The target is a nucleotidyltransferase from Phaeodactylibacter xiamenensis, possibly a single domain of it. The binder is an antibody Fv directed at a largely helical site.

Target sequence: MQLKQQHIDIIQRYFSQQPVKRAYLFGSYAKAEADANSDVDILVDLEYKEGIGLLFIEMQLALEDLLKKKVDLVSTKALSKHIAPLIEKDKRLIYEK

Starting design: VH: EVQLVESGGGLVQPGKSLKLSCEASGFKFEYYGMHWVRQAPGRGLESVAYINPDGINKKYADAVKGRFTVSRDNAKNLLFLQMNILKSEDTAMYYCARDIMMLDYWGQGTMVTVSS VL: DIQMTQSPSSLPASLGDRVTINCQASQDIKENLNWYQQKPGKAPKLLIYYANILQDGVPSRFSGSGSGRDSSFTISSLESEDIGSYYCQQSYESLRTFGPGTKLEIK

Here is the predicted structure of the unmutated complex.
């Protein structure tokens, strides 16, 4: 199943208020293979900001609350070289500032 | 846990000024927009002012434009409302609220009475 | 500013009734509409955001719907603790504006 437009709209509006340049959906929702219990996997390209680590945790928790779903938020800068090619293949742009 | 505490209300004469404060705790204040909302006795809710997380983008209701100024000190977790040229119609309970697409947490309010 | 209206302004109802409150915006706000409950002497409490999403801890008898300019809020079976005032609020613009409120009373 694909992520509902309602959830995409919420993600876009939330990120518009955050230091996020771009966001991508990846994982099962990006491949349309998700079920109702699947995590929402989101890759973000962040603007640098002091204290970004705590902000990152806050953003993940806020999205989980807003979406009523488990969210796995991953920064482009934290992506390992072994995982990055897999994500690059399947990712879908859902937000750009 | 999220807490918002307003202060600075009181009785003032028309034409005078008053500054309200809202102290935030239990969350990373600098990452959230904030709102001031007022309620005249026996009346409904009325938006007063909005300020975005970094304090650059501010919006005001028409009734208070040019008289009120919203500001924030992110280092001290404080939200402010400077109210100038107060009028009797500004008499209300003033709430601060945290803004994340909606107003999810509210303070208890501080009462402002403008009377001669 | 986006202006909001609500109907009815006062709503006497009996326990167990299905109650509906309507809200209209002065322009298209899509699904950017929230609902709040306010008990006498208390700060408002968020019930519903984005037209139809229940806030945590809000009973399932509360629901919302709407898009564009028109929205509604429903209590499927009125309980005594539901007495209070209800406000719709647009979140389409940064300055959030409220409807005038609906006072819900048990008759």
């Amino acid at each position: 199943m694909q992520l509902k437009q309602q959830h995409i709209d919420i993600i876009q509006r939330y990120f518009s208020q955050q230091p996020v340049k771009r966001a991508y959906l990846f994982g099962s929702y990006a491949k349309a293979e998700a079920d109702a219990n699947s995590d929402v996997d989101i890759l973000v390209d962040l603007e640098y900001k002091e204290g970004i680590g705590l902000l990152f945790i806050e953003m993940q928790l806020a999205l989980e609350d807003l979406l009523k779903k488990k969210v796995d938020l991953v920064s482009t800068k934290a992506l390992s070289k072994h995982i990055a090619p897999l994500i690059e293949k399947d990712k879908r742009l859902i937000y750009e500032k | 846990e999220v807490q918002l505490v307003e202060s600075g209300g009181g009785l003032v004469q028309p034409g005078k000024s008053l500054k309200l404060s809202c102290e935030a705790s239990g969350f990373k204040f600098e990452y959230y927009g904030m709102h001031w909302v007022r309620q005249a006795p026996g009346r409904g809710l009325e938006s007063v002012a909005y300020i975005n997380p970094d304090g650059i983008n501010k919006k005001y209701a028409d009734a208070v434009k040019g008289r009120f100024t919203v500001s924030r000190d992110n280092a001290k977790n404080l939200l402010f409302l400077q109210m100038n040229i107060l009028k009797s119609e500004d008499t209300a309970m003033y709430y601060c609220a945290r803004d994340i697409m909606m107003l999810d947490y509210w303070g208890q309010g501080t009462m402002v009475t403008v009377s001669s | 500013d986006i202006q909001m209206t609500q109907s009815p302004s006062s709503l006497p109802a009996s326990l167990g009734d299905r109650v509906t409150i309507n809200c209209q915006a002065s322009q298209d706000i899509k699904e950017n509409l929230n609902w709040y409950q306010q008990k006498p002497g208390k700060a408002p409490k968020l019930l519903i955001y984005y037209a139809n999403i229940l806030q945590d801890g809000v009973p399932s008898r509360f629901s919302g719907s709407g898009s564009g300019r028109d929205s509604s809020f429903t209590i499927s079976s009125l309980e005594s603790e539901d007495i209070g005032s209800y406000y719709c609020q647009q979140s389409y613009e940064s300055l959030r504006t409220f409807g005038p409120g609906t006072k819900l009373e048990i008759k």

The prefixes H: and L: mark the binder's heavy and light chains, and target residues have no prefix. Numbering is sequential along each chain. The site offers hydrophobic surface at I10, Y14, L55, A62 and L66, alongside the charges of D9, R13, E58, D65 and K68.

All structures and binding outcomes here come from computation, not experiment. Each step makes one or two swaps in the working design, the best one so far.

## Step 1: Two histidines

What does H:P53→H/L:Y50→H do to binding?

Prediction: Predicted affinity falls sharply, and the starting design stays. In CDR-L2, L:Y50 lies against Q6 and I10 and hydrogen-bonds to D9, while H:P53 in CDR-H2 only grazes Q17. The variant cannot be placed reliably on the target. A smaller ring at L:50 may cover too little of the helix, but either swap could be responsible.

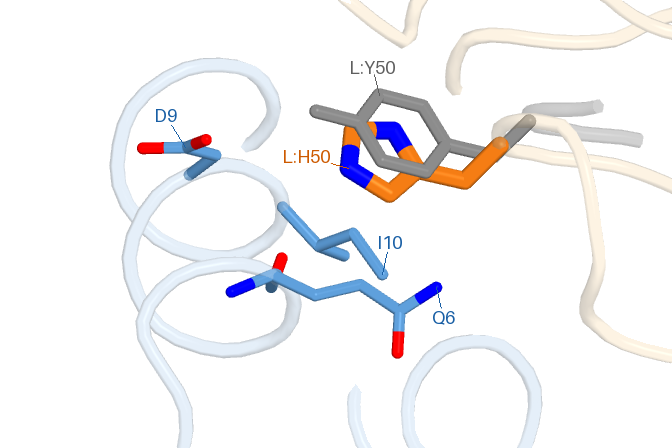
L:Y50→H is shown beside Q6, D9 and I10, with the old side chain gray, the new one orange and target residues blue. Dashes in these pictures mark polar contacts in a single prediction; a bond that most other predictions lack is treated as absent in the text.

## Step 2: An aspartate in CDR-L2

How does L:D56→I fare?

Prediction: It ranks far worse and is dropped. The aspartate forms a salt bridge with K68, although it also sits near the like-charged D65. With isoleucine, no dependable binding arrangement emerges. The salt bridge, or simply a polar side chain here, seems to be worth more than relief from the repulsion.

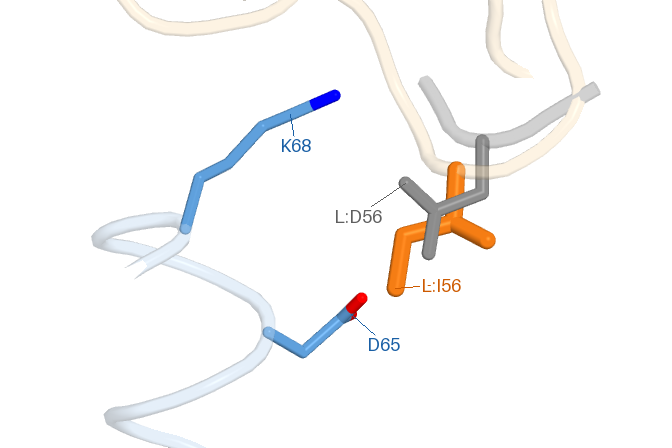
L:D56→I is shown with D65 and K68.

## Step 3: Two polar side chains

What follows from H:N57→S/L:E31→Q?

Prediction: The ranking hardly moves, so neither swap is kept. H:57 in CDR-H2 has no lasting target contact in either form. In CDR-L1, glutamine removes a negative charge near D9 and just brushes Q6. Elsewhere, H:Y31 gains a backbone hydrogen bond to Q18, while H:M101 loses its packing against Y14.

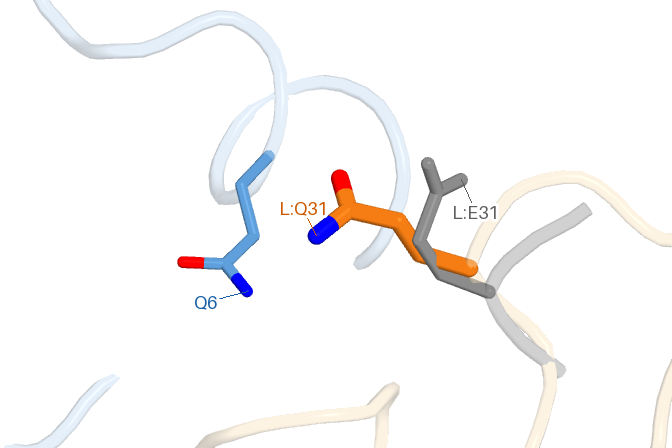
L:E31→Q is shown next to Q6.

## Step 4: Isoleucines to tyrosines

What is the effect of H:I100→Y/L:I53→Y?

Prediction: The pair is predicted to impair binding severely and is discarded. H:I100 in CDR-H3 rests against Y14 and A62, and L:I53 in CDR-L2 against Q6. The variant has no trustworthy pose. Tyrosine may be too bulky for one or both of these places.

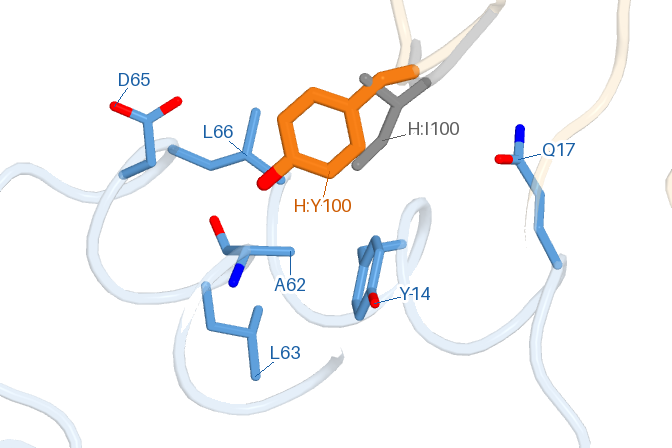
H:I100→Y is laid onto the earlier design's pose, among Y14, A62, L63 and L66.

## Step 5: A charge in CDR-H1

How does the design respond to H:K28→E?

Prediction: Predicted affinity falls steeply, so lysine stays. H:K28 lies against E58, and the variant finds no convincing fit to the target. Glutamate would set one negative charge beside another, making repulsion the likely explanation.

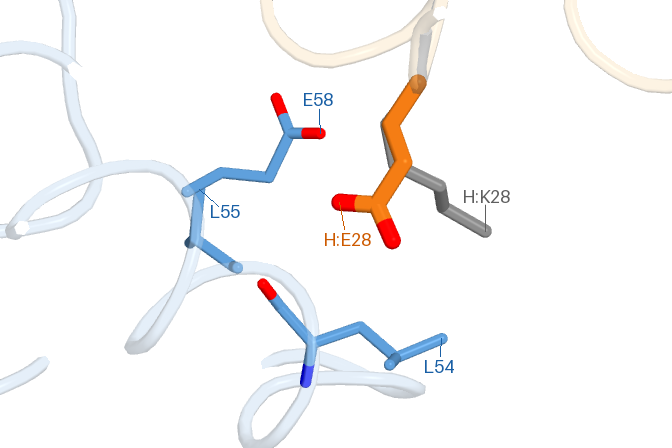
H:K28→E is overlaid on the earlier design's pose, near L54, L55 and E58.

## Step 6: A ring and an acid

Where does H:I100→F/L:L54→E rank?

Prediction: It ranks far worse and is set aside. H:I100 contacts Y14 and A62, whereas L:L54 in CDR-L2 scarcely reaches K68. The new complex is too uncertain to read contacts from. A second setback with an aromatic at H:100 suggests limited room there, although each came with another swap.

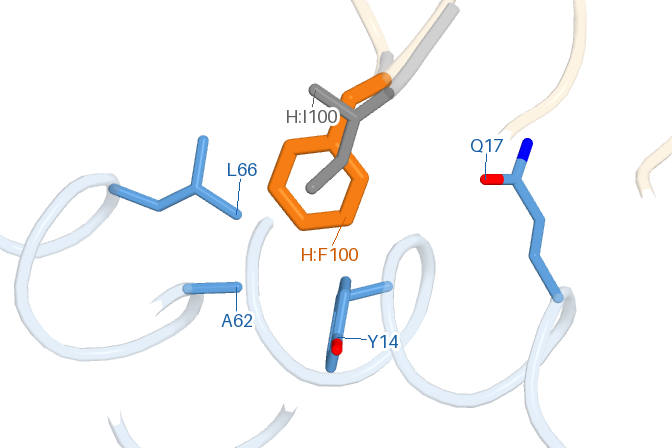
H:I100→F is shown with Y14, Q17, A62 and L66.

## Step 7: Charges in CDR-L3

What happens with L:S94→E/L:R96→F?

Prediction: Predicted affinity rises, and both swaps enter the working design. L:R96 holds a positive charge close to R13, and phenylalanine removes it without making a stable contact of its own. L:94 has no consistent contact before or after. A less positive loop plausibly suits R13, but the two contributions cannot be separated.

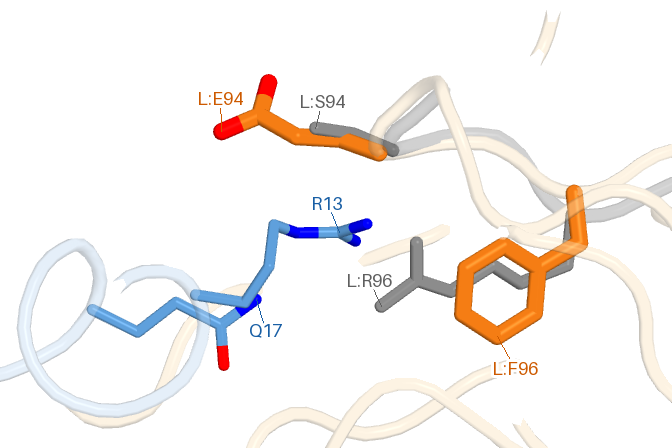
L:S94→E/L:R96→F is shown with R13 and Q17.

## Step 8: Two heavy-chain loops

What does H:Y31→F/H:M102→R bring?

Prediction: The pair is predicted to improve binding and is carried forward. In CDR-H1, phenylalanine covers L54, L55 and E58 just as tyrosine does, so the hydroxyl looks dispensable. In CDR-H3, H:M102 only skims L66, whereas arginine packs against it and forms a salt bridge with D65, despite lying near K68. H:I100 also picks up packing against A62. The salt bridge is a plausible source of the gain, though neither swap is tested alone.

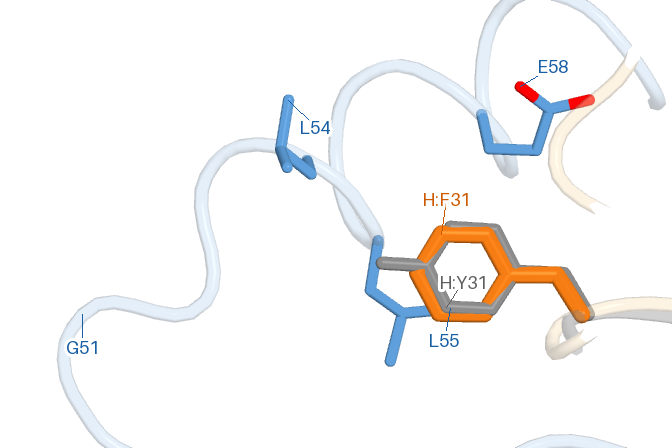
H:Y31→F is shown with G51, L54, L55 and E58.

## Step 9: A glutamate in CDR-L3

How does L:E93→R compare with the working design?

Prediction: It ranks better and is adopted. Both side chains make only marginal contact with R13, and L:Y50 loses its hydrogen bond to D9. These contacts do not explain the gain.

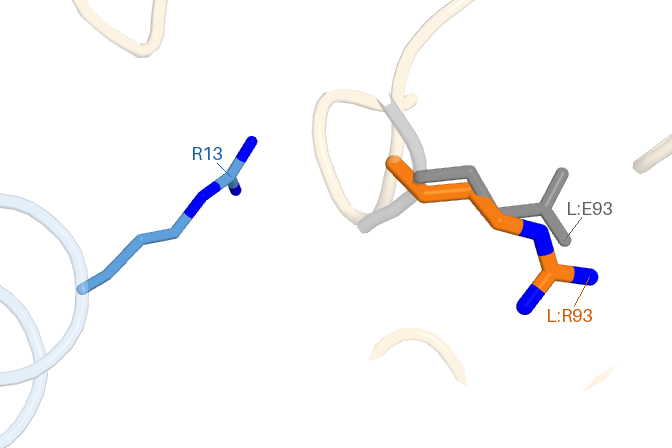
L:E93→R is shown beside R13.

## Step 10: Two branched side chains

What comes of H:K28→L/H:M101→I?

Prediction: Predicted affinity stays about level, and the working design is unchanged. Leucine packs against E58, which lysine touches only lightly at this stage, so a positive charge at H:28 appears optional. In CDR-H3, isoleucine keeps methionine's contacts with I10, R13, Y14 and L66. Hydrogen bonds form from H:D99 to Q17 and from L:Y50 to D9, while the one from L:N32 to R13 disappears, as does the packing of L:Y49 against K68.

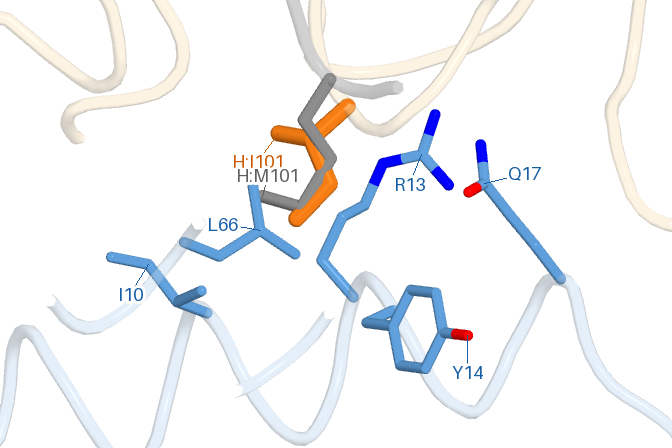
H:M101→I is shown among I10, R13, Y14, Q17 and L66.

## Step 11: Alanine and threonine

What is the result of L:L54→A/L:S91→T?

Prediction: The variant ranks worse and is not kept. Alanine at L:54 grazes K68 as leucine does, and threonine at L:91 in CDR-L3 preserves the backbone hydrogen bond to R13. L:Y50 even regains its bond to D9, so the contacts leave the decline unexplained.

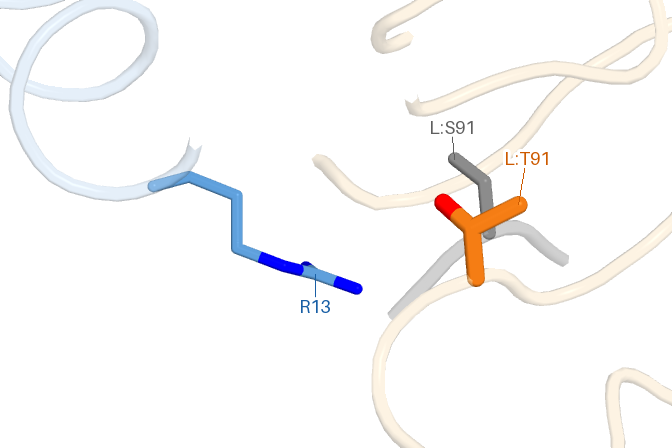
L:S91→T is shown with R13.

## Step 12: Two prolines

How does H:F31→P/L:Y49→P affect binding?

Prediction: Predicted affinity falls a long way, and both rings are retained. H:F31 covers L54, L55 and E58. The framework residue L:Y49 hydrogen-bonds to the backbone of D65 and L66 and leans on L66 and K68. The variant yields no reliable complex. Proline probably forfeits much of this contact and may also distort the binder's backbone at either position.

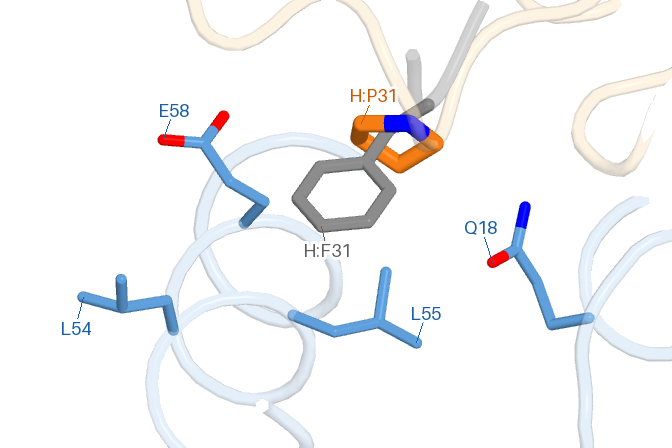
H:F31→P is shown with Q18, L54, L55 and E58.

## Step 13: Isoleucine and tryptophan

What does H:M101→I/L:Y50→W do?

Prediction: It is predicted to improve binding and becomes the working design. Tyrosine at L:50 contacts Q6 and I10, while the broader tryptophan also spreads over D9 and R13. Isoleucine at H:101 keeps R13, Y14 and L66 but gives up I10, and L:N32 loses its hydrogen bond to R13. Since H:M101→I belongs to a neutral pair in step 10, tryptophan is the likelier contributor.

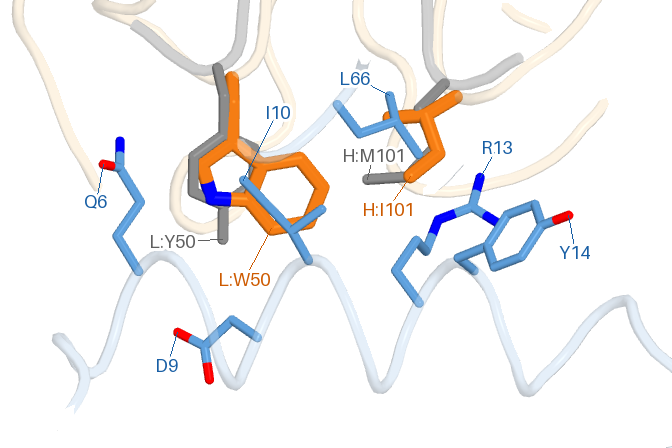
H:M101→I/L:Y50→W is shown with Q6, D9, I10, R13, Y14 and L66.

## Step 14: A serine in CDR-L3

Where does L:S91→R place the design?

Prediction: It ranks far worse, so serine remains. L:S91 makes a backbone hydrogen bond to R13, and with arginine the binder's position becomes uncertain. A long, positive side chain probably crowds or repels R13.

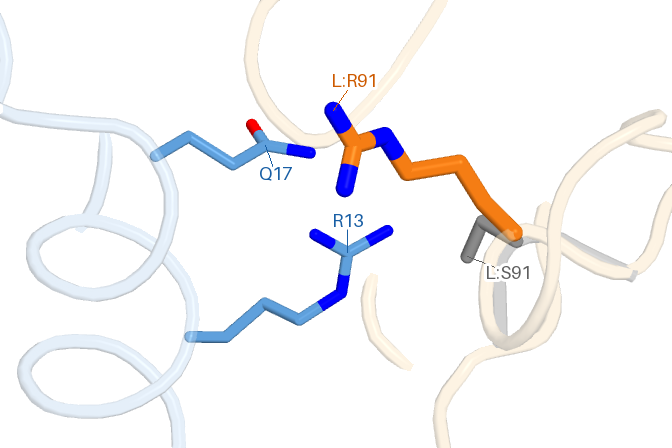
L:S91→R is laid onto the earlier design's pose, beside R13 and Q17.

## Step 15: Glycine and aspartate

What follows from H:G33→P/H:D99→E?

Prediction: Predicted affinity is essentially unchanged, and the pair is left behind. Neither H:33 in CDR-H1 nor H:99 in CDR-H3 holds a persistent target contact before or after, which may be why a stiffer backbone and a longer acid are tolerated.

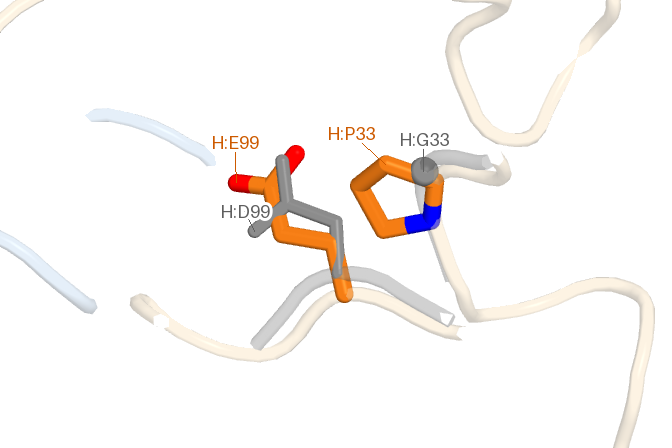
H:G33→P/H:D99→E is shown, with no target residue close enough to be drawn.

## Step 16: Proline and tyrosine

How does H:G33→P/L:W50→Y fare?

Prediction: The pair is predicted to impair binding and is rejected. Tyrosine recovers the hydrogen bond to D9, but its packing shrinks to Q6 and I10. H:P33 merely brushes Q17. Because that proline is tolerated in step 15, the loss points toward L:50, where broad coverage seems to outweigh a hydrogen bond.

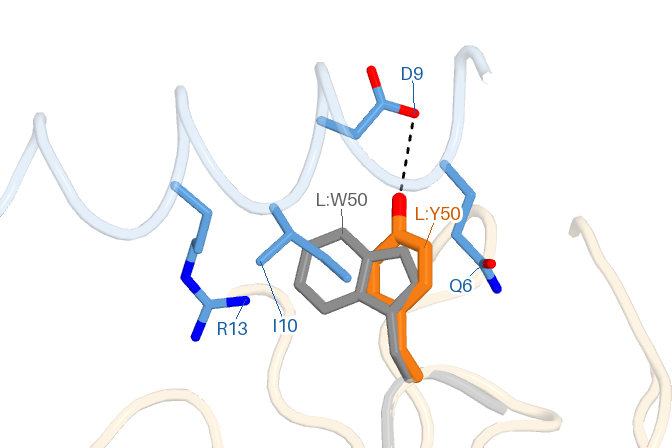
L:W50→Y is shown with Q6, D9, I10 and R13.

## Step 17: A glutamate in CDR-L1

What does L:E31→Q do on its own?

Prediction: It ranks about the same, so glutamate stays. Glutamine again removes the like charge near D9 and makes faint contact with Q6, while H:D99 gains a hydrogen bond to Q17. Together with step 3, this suggests that the repulsion costs little.

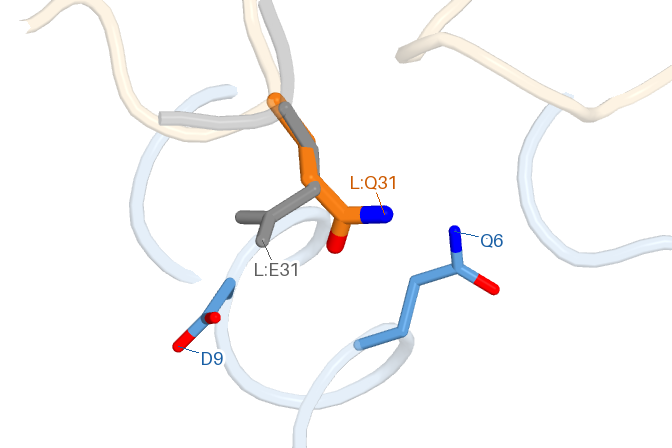
L:E31→Q is shown near Q6 and D9.

## Step 18: Lysine and tryptophan

What is the effect of H:Y32→K/H:I101→W?

Prediction: Predicted affinity falls heavily, and the working design stands. H:Y32 in CDR-H1 both packs against E58 and hydrogen-bonds to it, while H:I101 nestles among R13, Y14 and L66. No credible pose is found for the variant. Tryptophan may overfill its space, or lysine may be a poor substitute for the ring despite a charge that suits E58.

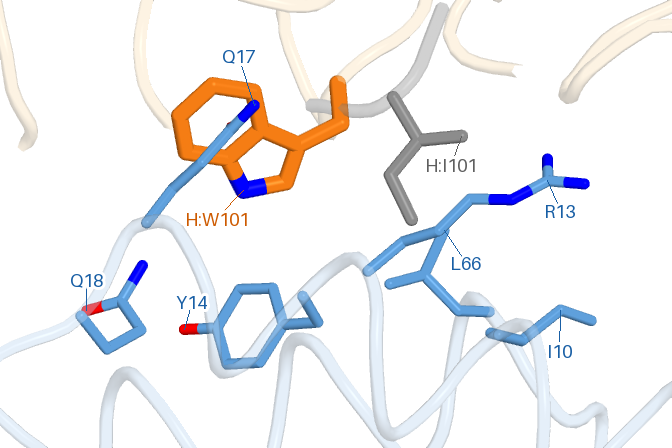
H:I101→W is shown among I10, R13, Y14, Q17, Q18 and L66.

## What this target wants

The best design overall is the one from step 13, which ranks far better than the start and has a confidently predicted interface. It carries H:Y31→F/H:M101→I/H:M102→R and L:Y50→W/L:E93→R/L:S94→E/L:R96→F.

Final design: VH: EVQLVESGGGLVQPGKSLKLSCEASGFKFEFYGMHWVRQAPGRGLESVAYINPDGINKKYADAVKGRFTVSRDNAKNLLFLQMNILKSEDTAMYYCARDIIRLDYWGQGTMVTVSS VL: DIQMTQSPSSLPASLGDRVTINCQASQDIKENLNWYQQKPGKAPKLLIYWANILQDGVPSRFSGSGSGRDSSFTISSLESEDIGSYYCQQSYRELFTFGPGTKLEIK

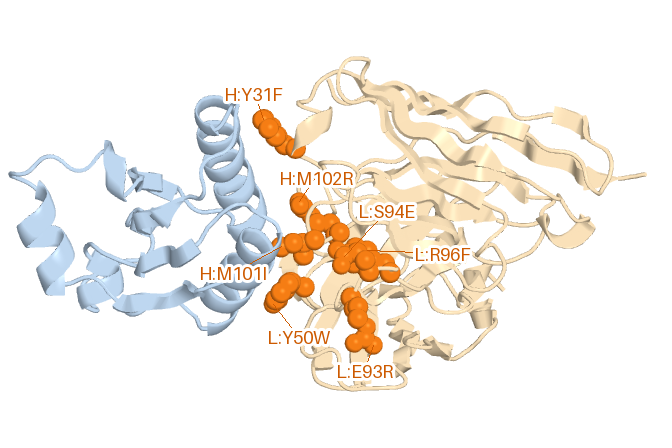
The whole final complex is shown with the target pale blue, the binder pale orange and the side chains that differ from the start as orange spheres.

At the hydrophobic patch of Y14, A62 and L66, the predictions favor medium-sized nonpolar side chains, with isoleucine at H:100 and isoleucine or methionine at H:101. They favor aromatic rings around that patch: tryptophan at L:50 across Q6, D9, I10 and R13, phenylalanine at H:31 over L54 and L55, and hydrogen-bonding tyrosines at H:32 and L:49.

The favored charges mostly complement the target's. H:R102 pairs with D65 and L:D56 with K68. In the final model, L:E94 also forms a salt bridge with R13 and a hydrogen bond to Q17, contacts absent when it is first introduced. Nearby, the predictions prefer a small serine at L:91 and, for no evident structural reason, arginine at L:93.

Single swaps argue against glutamate at H:28, isoleucine at L:56 and arginine at L:91. With less certainty, because the evidence comes from paired swaps, the predictions also disfavor large aromatics at H:100 and H:101, histidine at L:50, lysine at H:32, and proline in place of the rings at H:31 and L:49.